# Editing an antibody Fv against a DUF3240 domain-containing protein

Target, a DUF3240 domain-containing protein from Pseudomonadota: MADFCLTLICPPTVEEKLLDVLLANAGSEVFTSTPTHSHGSGQQRLSATEQVMGRSRAMQVSVLLTTEELEQLRALLQRDFAGTGVRYWATPLALDGEFA

Starting Fv, numbered sequentially along each chain: VH: EVQLVESGGVLVKPGGSLKLSCAASGFTSRNFLDSWVRQTPEKRLEWVATIYDPLGYIYYTDDVKGRFTVSRDNARNNLFLQMSHLRSEDTGIYYCSRFVIKTKLFFWGRGTTLTVSS VL: DIQMTQSPTSLSVSVGETVTITCRISENVYNALAWYQQKEGKSPQLLVYAASNLADGVPSRFSGSGSGTQYSLKINSLQSEDFGNYYCQHYGLHPWTFGGGTKVEIK

Folding the sequences together gives this model.
Amino acid sequence: MADFCLTLICPPTVEEKLLDVLLANAGSEVFTSTPTHSHGSGQQRLSATEQVMGRSRAMQVSVLLTTEELEQLRALLQRDFAGTGVRYWATPLALDGEFA
Amino acid sequence: EVQLVESGGVLVKPGGSLKLSCAASGFTSRNFLDSWVRQTPEKRLEWVATIYDPLGYIYYTDDVKGRFTVSRDNARNNLFLQMSHLRSEDTGIYYCSRFVIKTKLFFWGRGTTLTVSS
Amino acid sequence: DIQMTQSPTSLSVSVGETVTITCRISENVYNALAWYQQKEGKSPQLLVYAASNLADGVPSRFSGSGSGTQYSLKINSLQSEDFGNYYCQHYGLHPWTFGGGTKVEIK
């Protein structure tokens, strides 16, 4: 039974590495991924071409985790993904389940 | 009991094509990565291809890119490896391996033997 | 690509001896490291996963340790059924790779 939904926004430069690490280490039955765009982060001024887009390509990943799994995964990611631009948040779950 | 059963390995001439199959049964988890692993006559083990359908994640080792295609039939819980332009270096025992994400356990089949020879 | 160096390549030992096999890896694999035993004519059998966890049914005389770029498999008081080939394997980043193997044989 999961306690949290961890959501990560991952830039393309570390996308495969993050997925590899999550697939090997997260230990979750529930795992989703969505292409997305990241806005405004770390940019002071966009080039003329980038101004038309106004954003950077990214991947959003969501993982359902127990409290212990979340803390272990956060520690791992924080050590090895520092400075990569990966952003995250964790949302507590009121409940989770699967209709069998 | 969990089980992985490979089939389709035969003797094939260089340049030929072949499709390997792996039938999985007894698994309760629906969240896993399936792989093909080959063991050369020299006993080296090599990951050939890995697939995780939910994310569209597919990996191939470099020397098989463009020649091999991994796929799954989720309804029948089957894994496939479609191989073309086979070379003598592709000779080996091909294993089906499943990594169950929740338990972090690897499960293996008994293997199917492919020989690529004139 | 991640380079794995497994040592030793072979061991000749007697029943009751303690054996250590090591795997050095060219970069951090985040403890996603497994050890396998392979008997002649059989598929690989999982011994250790996530660096230090024993798979179900594996005797407690086997243990895994290490972190980062160096990992070890230890067999305490080796038994006659422990002779065979041993492989380390990482699954931390693609490509997943195996060590070159260690043949453990009776002296």

All structures and binding outcomes here were computed, not measured.

## Trial 1: heavy-chain K102R

Heavy-chain K102R was predicted to bind more weakly than the incumbent, the starting Fv. Lys102, in CDR-H3, had packed against target Glu29. Arginine kept the positive charge, but the variant had no reliable pose to explain the loss. The edit was dropped.

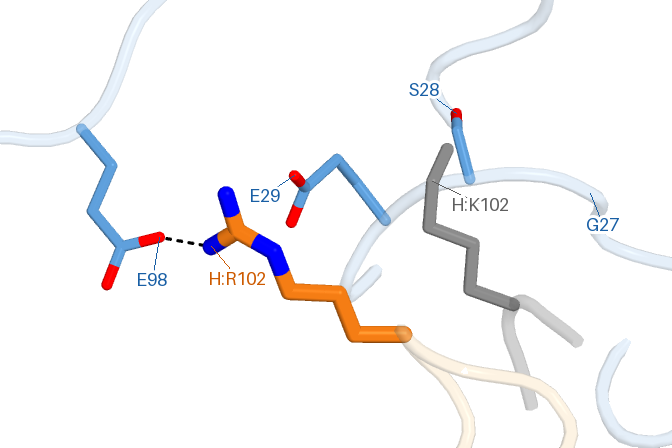
Heavy-chain K102R near target Gly27, Ser28, Glu29 and Glu98, with the old side chain gray, the new one orange and the target's residues blue. Each close-up shows one of several predicted models, with close polar atoms joined by dashes; only those that persist from model to model count as bonds in the text.

## Trial 2: heavy-chain P54Q and I101L

Predicted binding was impaired in the heavy-chain P54Q/I101L variant. Pro54, in CDR-H2, had made no steady target contact, while Ile101, in CDR-H3, had rested on target Gly27. The variant could not be placed confidently, and neither edit could be singled out. Both were discarded.

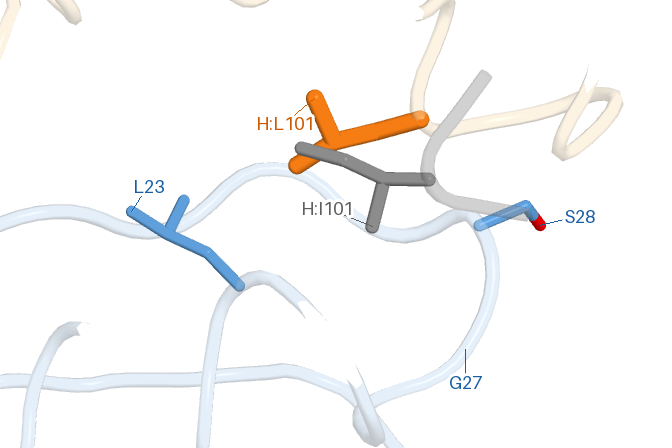
Heavy-chain I101L beside target Leu23, Gly27 and Ser28.

## Trial 3: heavy-chain Y57R

Heavy-chain Y57R, placed in the incumbent, appeared highly favorable to predicted binding. Tyr57, in CDR-H2, had hydrogen-bonded to target Asp20. Arg57 formed a salt bridge with target Glu16 and packed on target Leu19, while heavy-chain Tyr59 picked up a hydrogen bond to Asp20. A long, positive side chain probably suited this helix face, with its two acidic residues one turn apart. The variant became the incumbent.

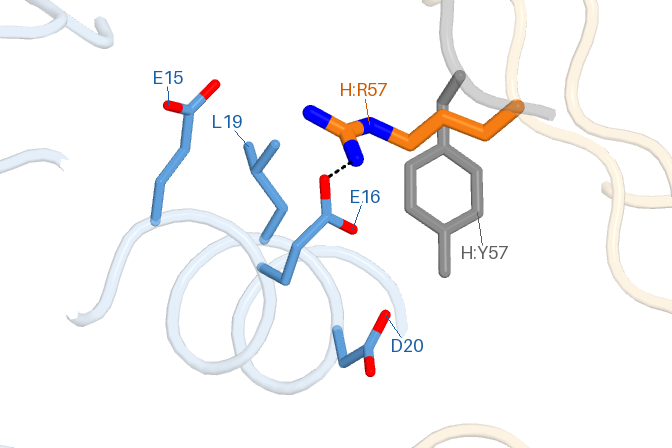
Heavy-chain Y57R with target Glu15, Glu16, Leu19 and Asp20.

## Trial 4: heavy-chain N31G and light-chain Y91G

Against the incumbent, heavy-chain N31G with light-chain Y91G was much weaker in predicted binding. Asn31, in CDR-H1, had hydrogen-bonded to the backbone of target Ser28 and Glu29, and Tyr91, in CDR-L3, had packed on target Ala24. The glycines only grazed the target.

Heavy-chain Arg30 gained packing on target Glu98, but heavy-chain Phe99 and Ile101 and light-chain Tyr30 all lost packing contacts. Removing the two side chains may have loosened the wider interface. Neither edit was kept.

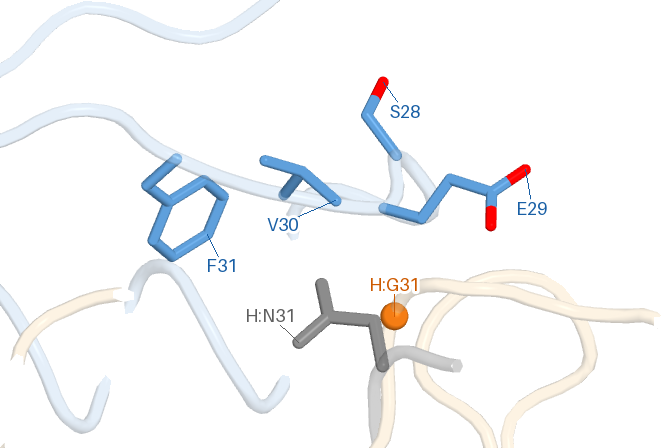
Heavy-chain N31G beside target Ser28, Glu29, Val30 and Phe31.

## Trial 5: heavy-chain N31R and light-chain Y91F

Modelled binding was badly impaired by heavy-chain N31R with light-chain Y91F. Arginine replaced the short amide that had bonded to the target backbone, and phenylalanine removed the hydroxyl from the ring that had lain on target Ala24. No dependable pose emerged to show which mattered, and the incumbent stood.

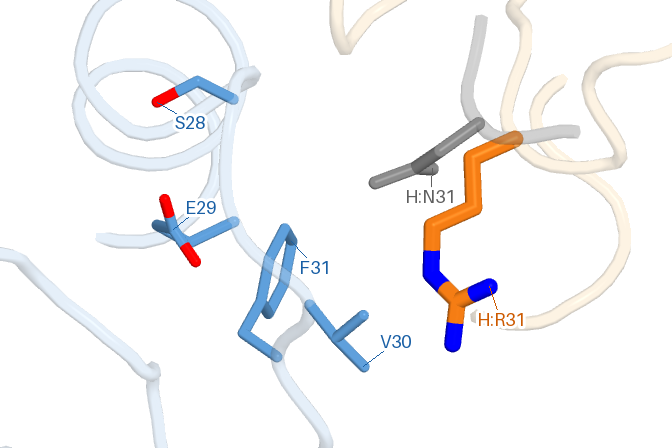
Heavy-chain N31R near target Ser28, Glu29, Val30 and Phe31.

## Trial 6: heavy-chain N31T and light-chain Y30L

Heavy-chain N31T and light-chain Y30L together seemed very unfavorable to predicted binding. Tyr30, in CDR-L1, had originally hydrogen-bonded to target Lys17 and packed on Lys17, Val21, Leu76 and Asp80. Leucine offered neither ring nor hydroxyl, and threonine lacked the amide of Asn31. With the pose uncertain, the cause remained open. The pair was dropped.

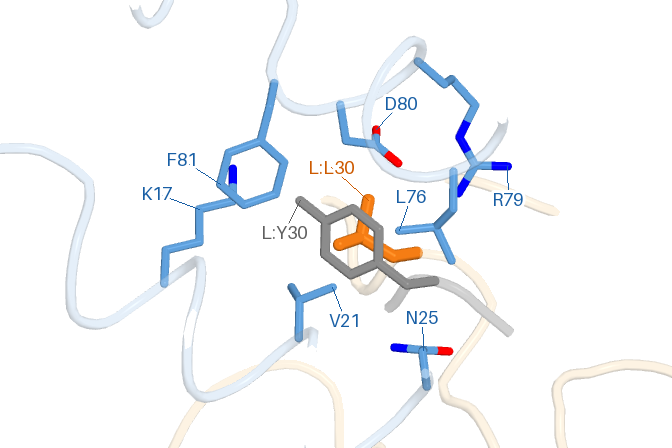
Light-chain Y30L among target Lys17, Val21, Asn25, Leu76, Arg79, Asp80 and Phe81.

## Trial 7: heavy-chain R30I and K104T

Heavy-chain R30I with K104T was computed to bind far more weakly than the incumbent. Arg30, in CDR-H1, had only brushed target Glu29 in the incumbent, and Ile30 was similarly peripheral. Lys104, in CDR-H3, had packed on target Asn25 and hydrogen-bonded to its backbone, whereas the shorter Thr104 merely grazed target Ala24. Lost reach was a plausible cause, although the pair also removed two positive charges. Neither edit was retained.

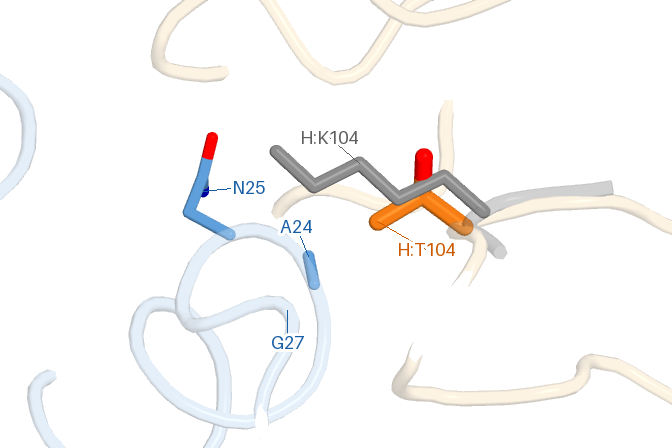
Heavy-chain K104T with target Ala24, Asn25 and Gly27.

## Trial 8: heavy-chain I101W and light-chain Y91E

Expected binding was severely impaired for heavy-chain I101W with light-chain Y91E. Ile101 had packed on target Gly27, and Tyr91 on target Ala24. Tryptophan added bulk and glutamate put a charge in place of a ring, but no trustworthy pose showed the effect of either. The incumbent stayed.

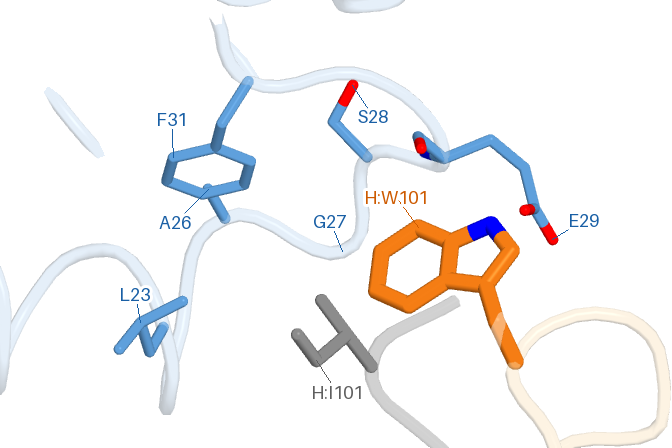
Heavy-chain I101W, laid onto the earlier design's pose, near target Leu23, Ala26, Gly27, Ser28, Glu29 and Phe31.

## Trial 9: light-chain N28H and G92M

Adding light-chain N28H and G92M to the incumbent looked strongly unfavorable to modelled binding. Asn28, in CDR-L1, had hydrogen-bonded to target Asp80, while His28 only skimmed target Arg79. In CDR-L3, Met92 packed on target Val21 and Leu76, where glycine had made little contact.

However, light-chain Tyr30 lost its hold on target Lys17, and heavy-chain Asn31 lost its bond to the backbone of target Ser28. The new packing apparently could not offset these losses, and both edits were discarded.

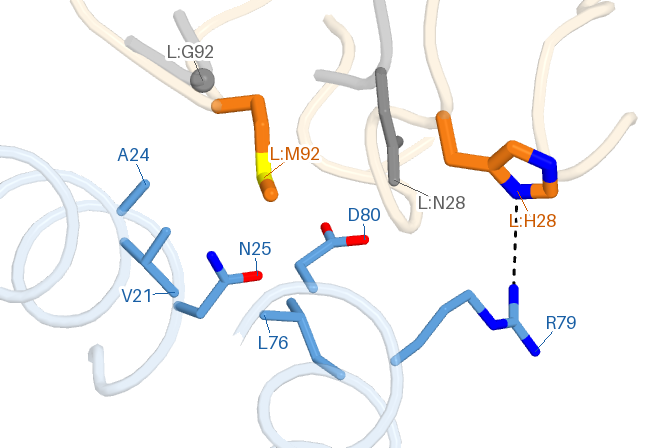
Light-chain G92M and N28H with target Val21, Ala24, Asn25, Leu76, Arg79 and Asp80.

## Trial 10: heavy-chain F99Y and light-chain A51I

Compared with the incumbent, heavy-chain F99Y with light-chain A51I was stronger in predicted binding. Phe99, in CDR-H3, had packed on target Ala24. Tyr99 kept that contact and added hydrogen bonds to the backbone of target Leu23 and Ala24. Light-chain position 51, in CDR-L2, had no steady target contact before or after.

Light-chain Tyr30 lost its hydrogen bond to target Lys17 but gained a backbone hydrogen bond to target Asn25 and packing on target Phe81. Light-chain Asn31 now packed on target Leu76. The added hydroxyl offered a plausible explanation, but an indirect effect of Ile51 could not be excluded. Both edits entered the incumbent.

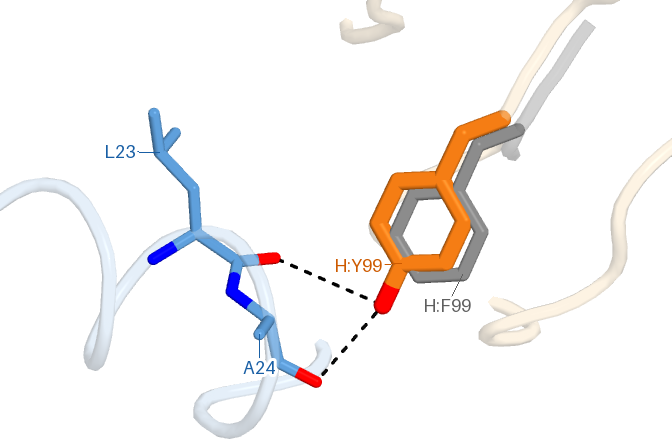
Heavy-chain F99Y against target Leu23 and Ala24.

## Trial 11: heavy-chain Y52R and light-chain Y91F

The variant with heavy-chain Y52R and light-chain Y91F had greatly impaired predicted binding. Tyr52, in CDR-H2, had packed on target Leu23, and Tyr91 on target Ala24. Arginine may have suited that nonpolar patch poorly, but the pose was unresolved and Y91F had never been tested alone. The pair was set aside.

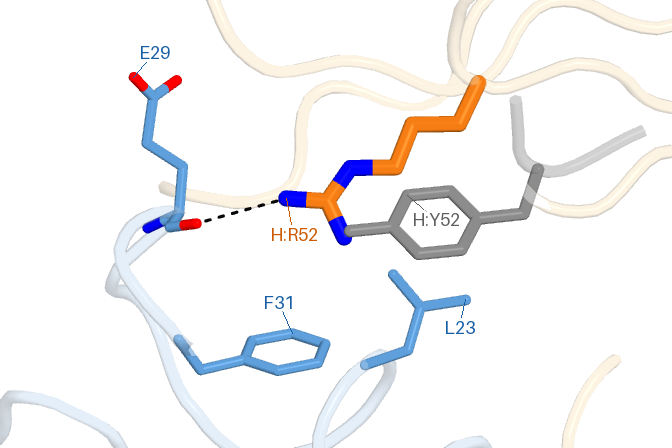
Heavy-chain Y52R near target Leu23, Glu29 and Phe31.

## Trial 12: light-chain Y30V

In the incumbent, light-chain Y30V appeared unfavorable to computed binding. Valine kept the backbone hydrogen bond to target Asn25 and the packing on target Val21 and Asp80. It added target Leu76 but lost Lys17 and Phe81, and light-chain Asn31 lost a hydrogen bond to target Arg79. The larger ring probably spanned these two target helices better, and Tyr30 was retained.

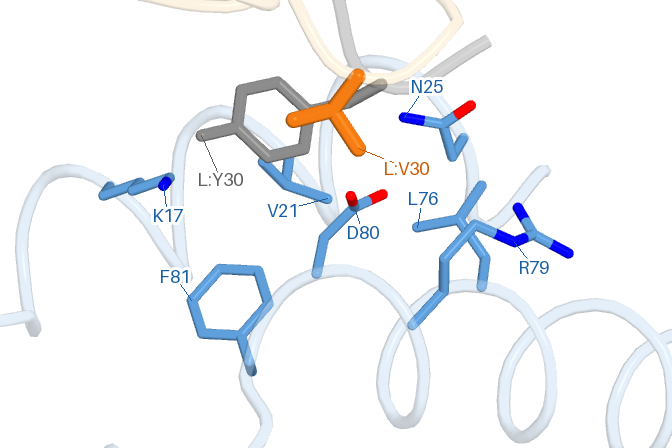
Light-chain Y30V among target Lys17, Val21, Asn25, Leu76, Arg79, Asp80 and Phe81.

## Trial 13: heavy-chain L55V and R57Y

Relative to the incumbent, heavy-chain L55V with R57Y was far weaker in modelled binding. Both CDR-H2 residues had packed on target Leu19, and in this incumbent Arg57 formed its salt bridge with target Asp20. Val55 only brushed target Ser33, and Tyr57 made just a hydrogen bond to Asp20.

Heavy-chain Tyr59 lost its bond to Asp20, light-chain Asn31 let go of target Arg79, and light-chain Tyr30 shifted from target Phe81 to Leu76 and a bond with Asp80. Neither edit was kept.

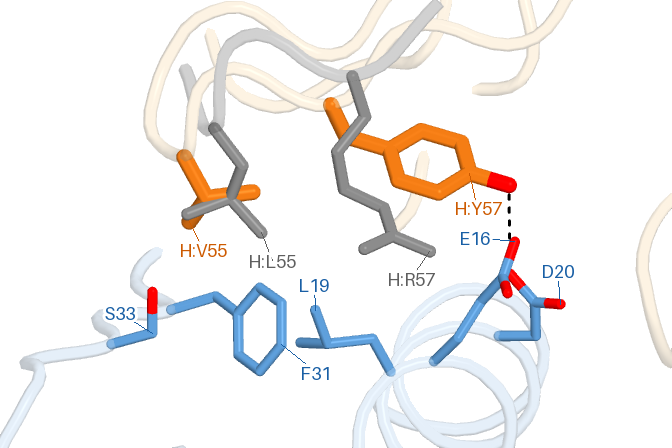
Heavy-chain R57Y and L55V with target Glu16, Leu19, Asp20, Phe31 and Ser33.

## Trial 14: heavy-chain R57Y

Predicted binding was impaired by heavy-chain R57Y alone. A hydrogen bond to target Asp20 again replaced the salt bridge and the Leu19 packing. Light-chain Tyr30 gained bonds to target Lys17 and Asp80, but the light-chain contacts with target Phe81 and Arg79 disappeared. The loss was milder than in trial 13, suggesting that shortening Leu55 had carried its own cost there. Arg57 stayed.

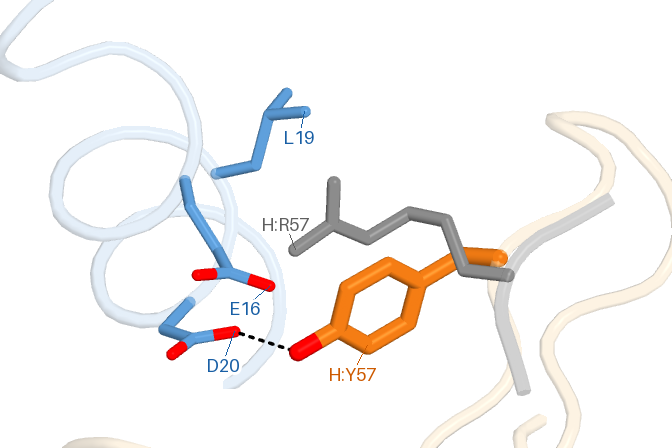
Heavy-chain R57Y beside target Glu16, Leu19 and Asp20.

## Trial 15: heavy-chain R57K

Heavy-chain K57 in place of arginine, the R57K edit, seemed largely inconsequential for predicted binding. Lysine gave up the packing on target Leu19 but formed salt bridges with both target Glu16 and Asp20. Positive charge apparently mattered more than the particular group carrying it. The incumbent was unchanged.

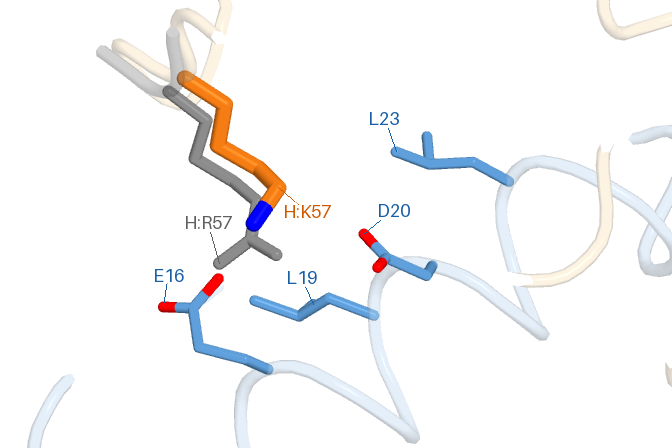
Heavy-chain R57K with target Glu16, Leu19, Asp20 and Leu23.

## Trial 16: heavy-chain R57G

Heavy-chain R57G was expected to bind more weakly than the incumbent. Glycine made no lasting target contact in place of the salt bridge and packing, and heavy-chain Tyr59 lost its bond to target Asp20. Together with the tyrosine and lysine variants, this pointed to a preference for a long cation. The edit was dropped.

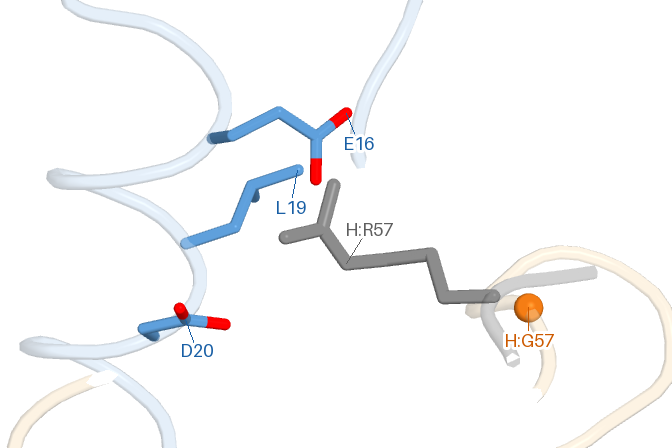
Heavy-chain R57G near target Glu16, Leu19 and Asp20.

## The resulting design

The best design came from trial 10 and carried heavy-chain Y57R and F99Y and light-chain A51I. It was predicted to bind far better than the starting Fv, with moderate confidence in the interface.

Final sequence: VH: EVQLVESGGVLVKPGGSLKLSCAASGFTSRNFLDSWVRQTPEKRLEWVATIYDPLGRIYYTDDVKGRFTVSRDNARNNLFLQMSHLRSEDTGIYYCSRYVIKTKLFFWGRGTTLTVSS VL: DIQMTQSPTSLSVSVGETVTITCRISENVYNALAWYQQKEGKSPQLLVYAISNLADGVPSRFSGSGSGTQYSLKINSLQSEDFGNYYCQHYGLHPWTFGGGTKVEIK

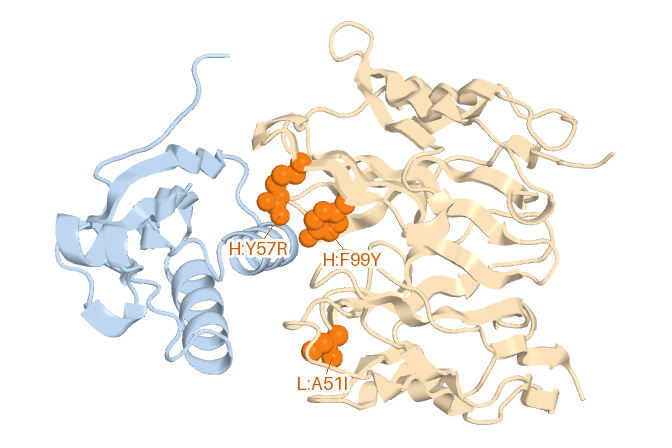
The whole final complex, with the target pale blue, the binder pale orange and the side chains that differ from the start as orange spheres.

## What the target wants from a binder

The predictions most clearly favored arginine or lysine at heavy-chain 57, facing target Glu16 and Asp20, with heavy-chain Tyr59 and light-chain His94 also bonding to Asp20. They preferred tyrosine to valine at light-chain 30, against target Lys17, Val21, Asp80 and Phe81.

Evidence from paired edits was less certain. It favored heavy-chain Tyr99, alongside light-chain Ile51, and keeping heavy-chain Leu55, Tyr52 and Ile101 and light-chain Tyr91 as packing partners for target Leu19, Leu23, Gly27 and Ala24, respectively. It also supported the hydrogen bonds from heavy-chain Asn31 and Lys104 to the target backbone, and from light-chain Asn28 to target Asp80.

The predictions argued against removing the charge at heavy-chain 57, shortening side chains that reach the target, or adding packing at the expense of existing hydrogen bonds. Even a conservative swap, heavy-chain K102R beside target Glu29, weakened modelled binding.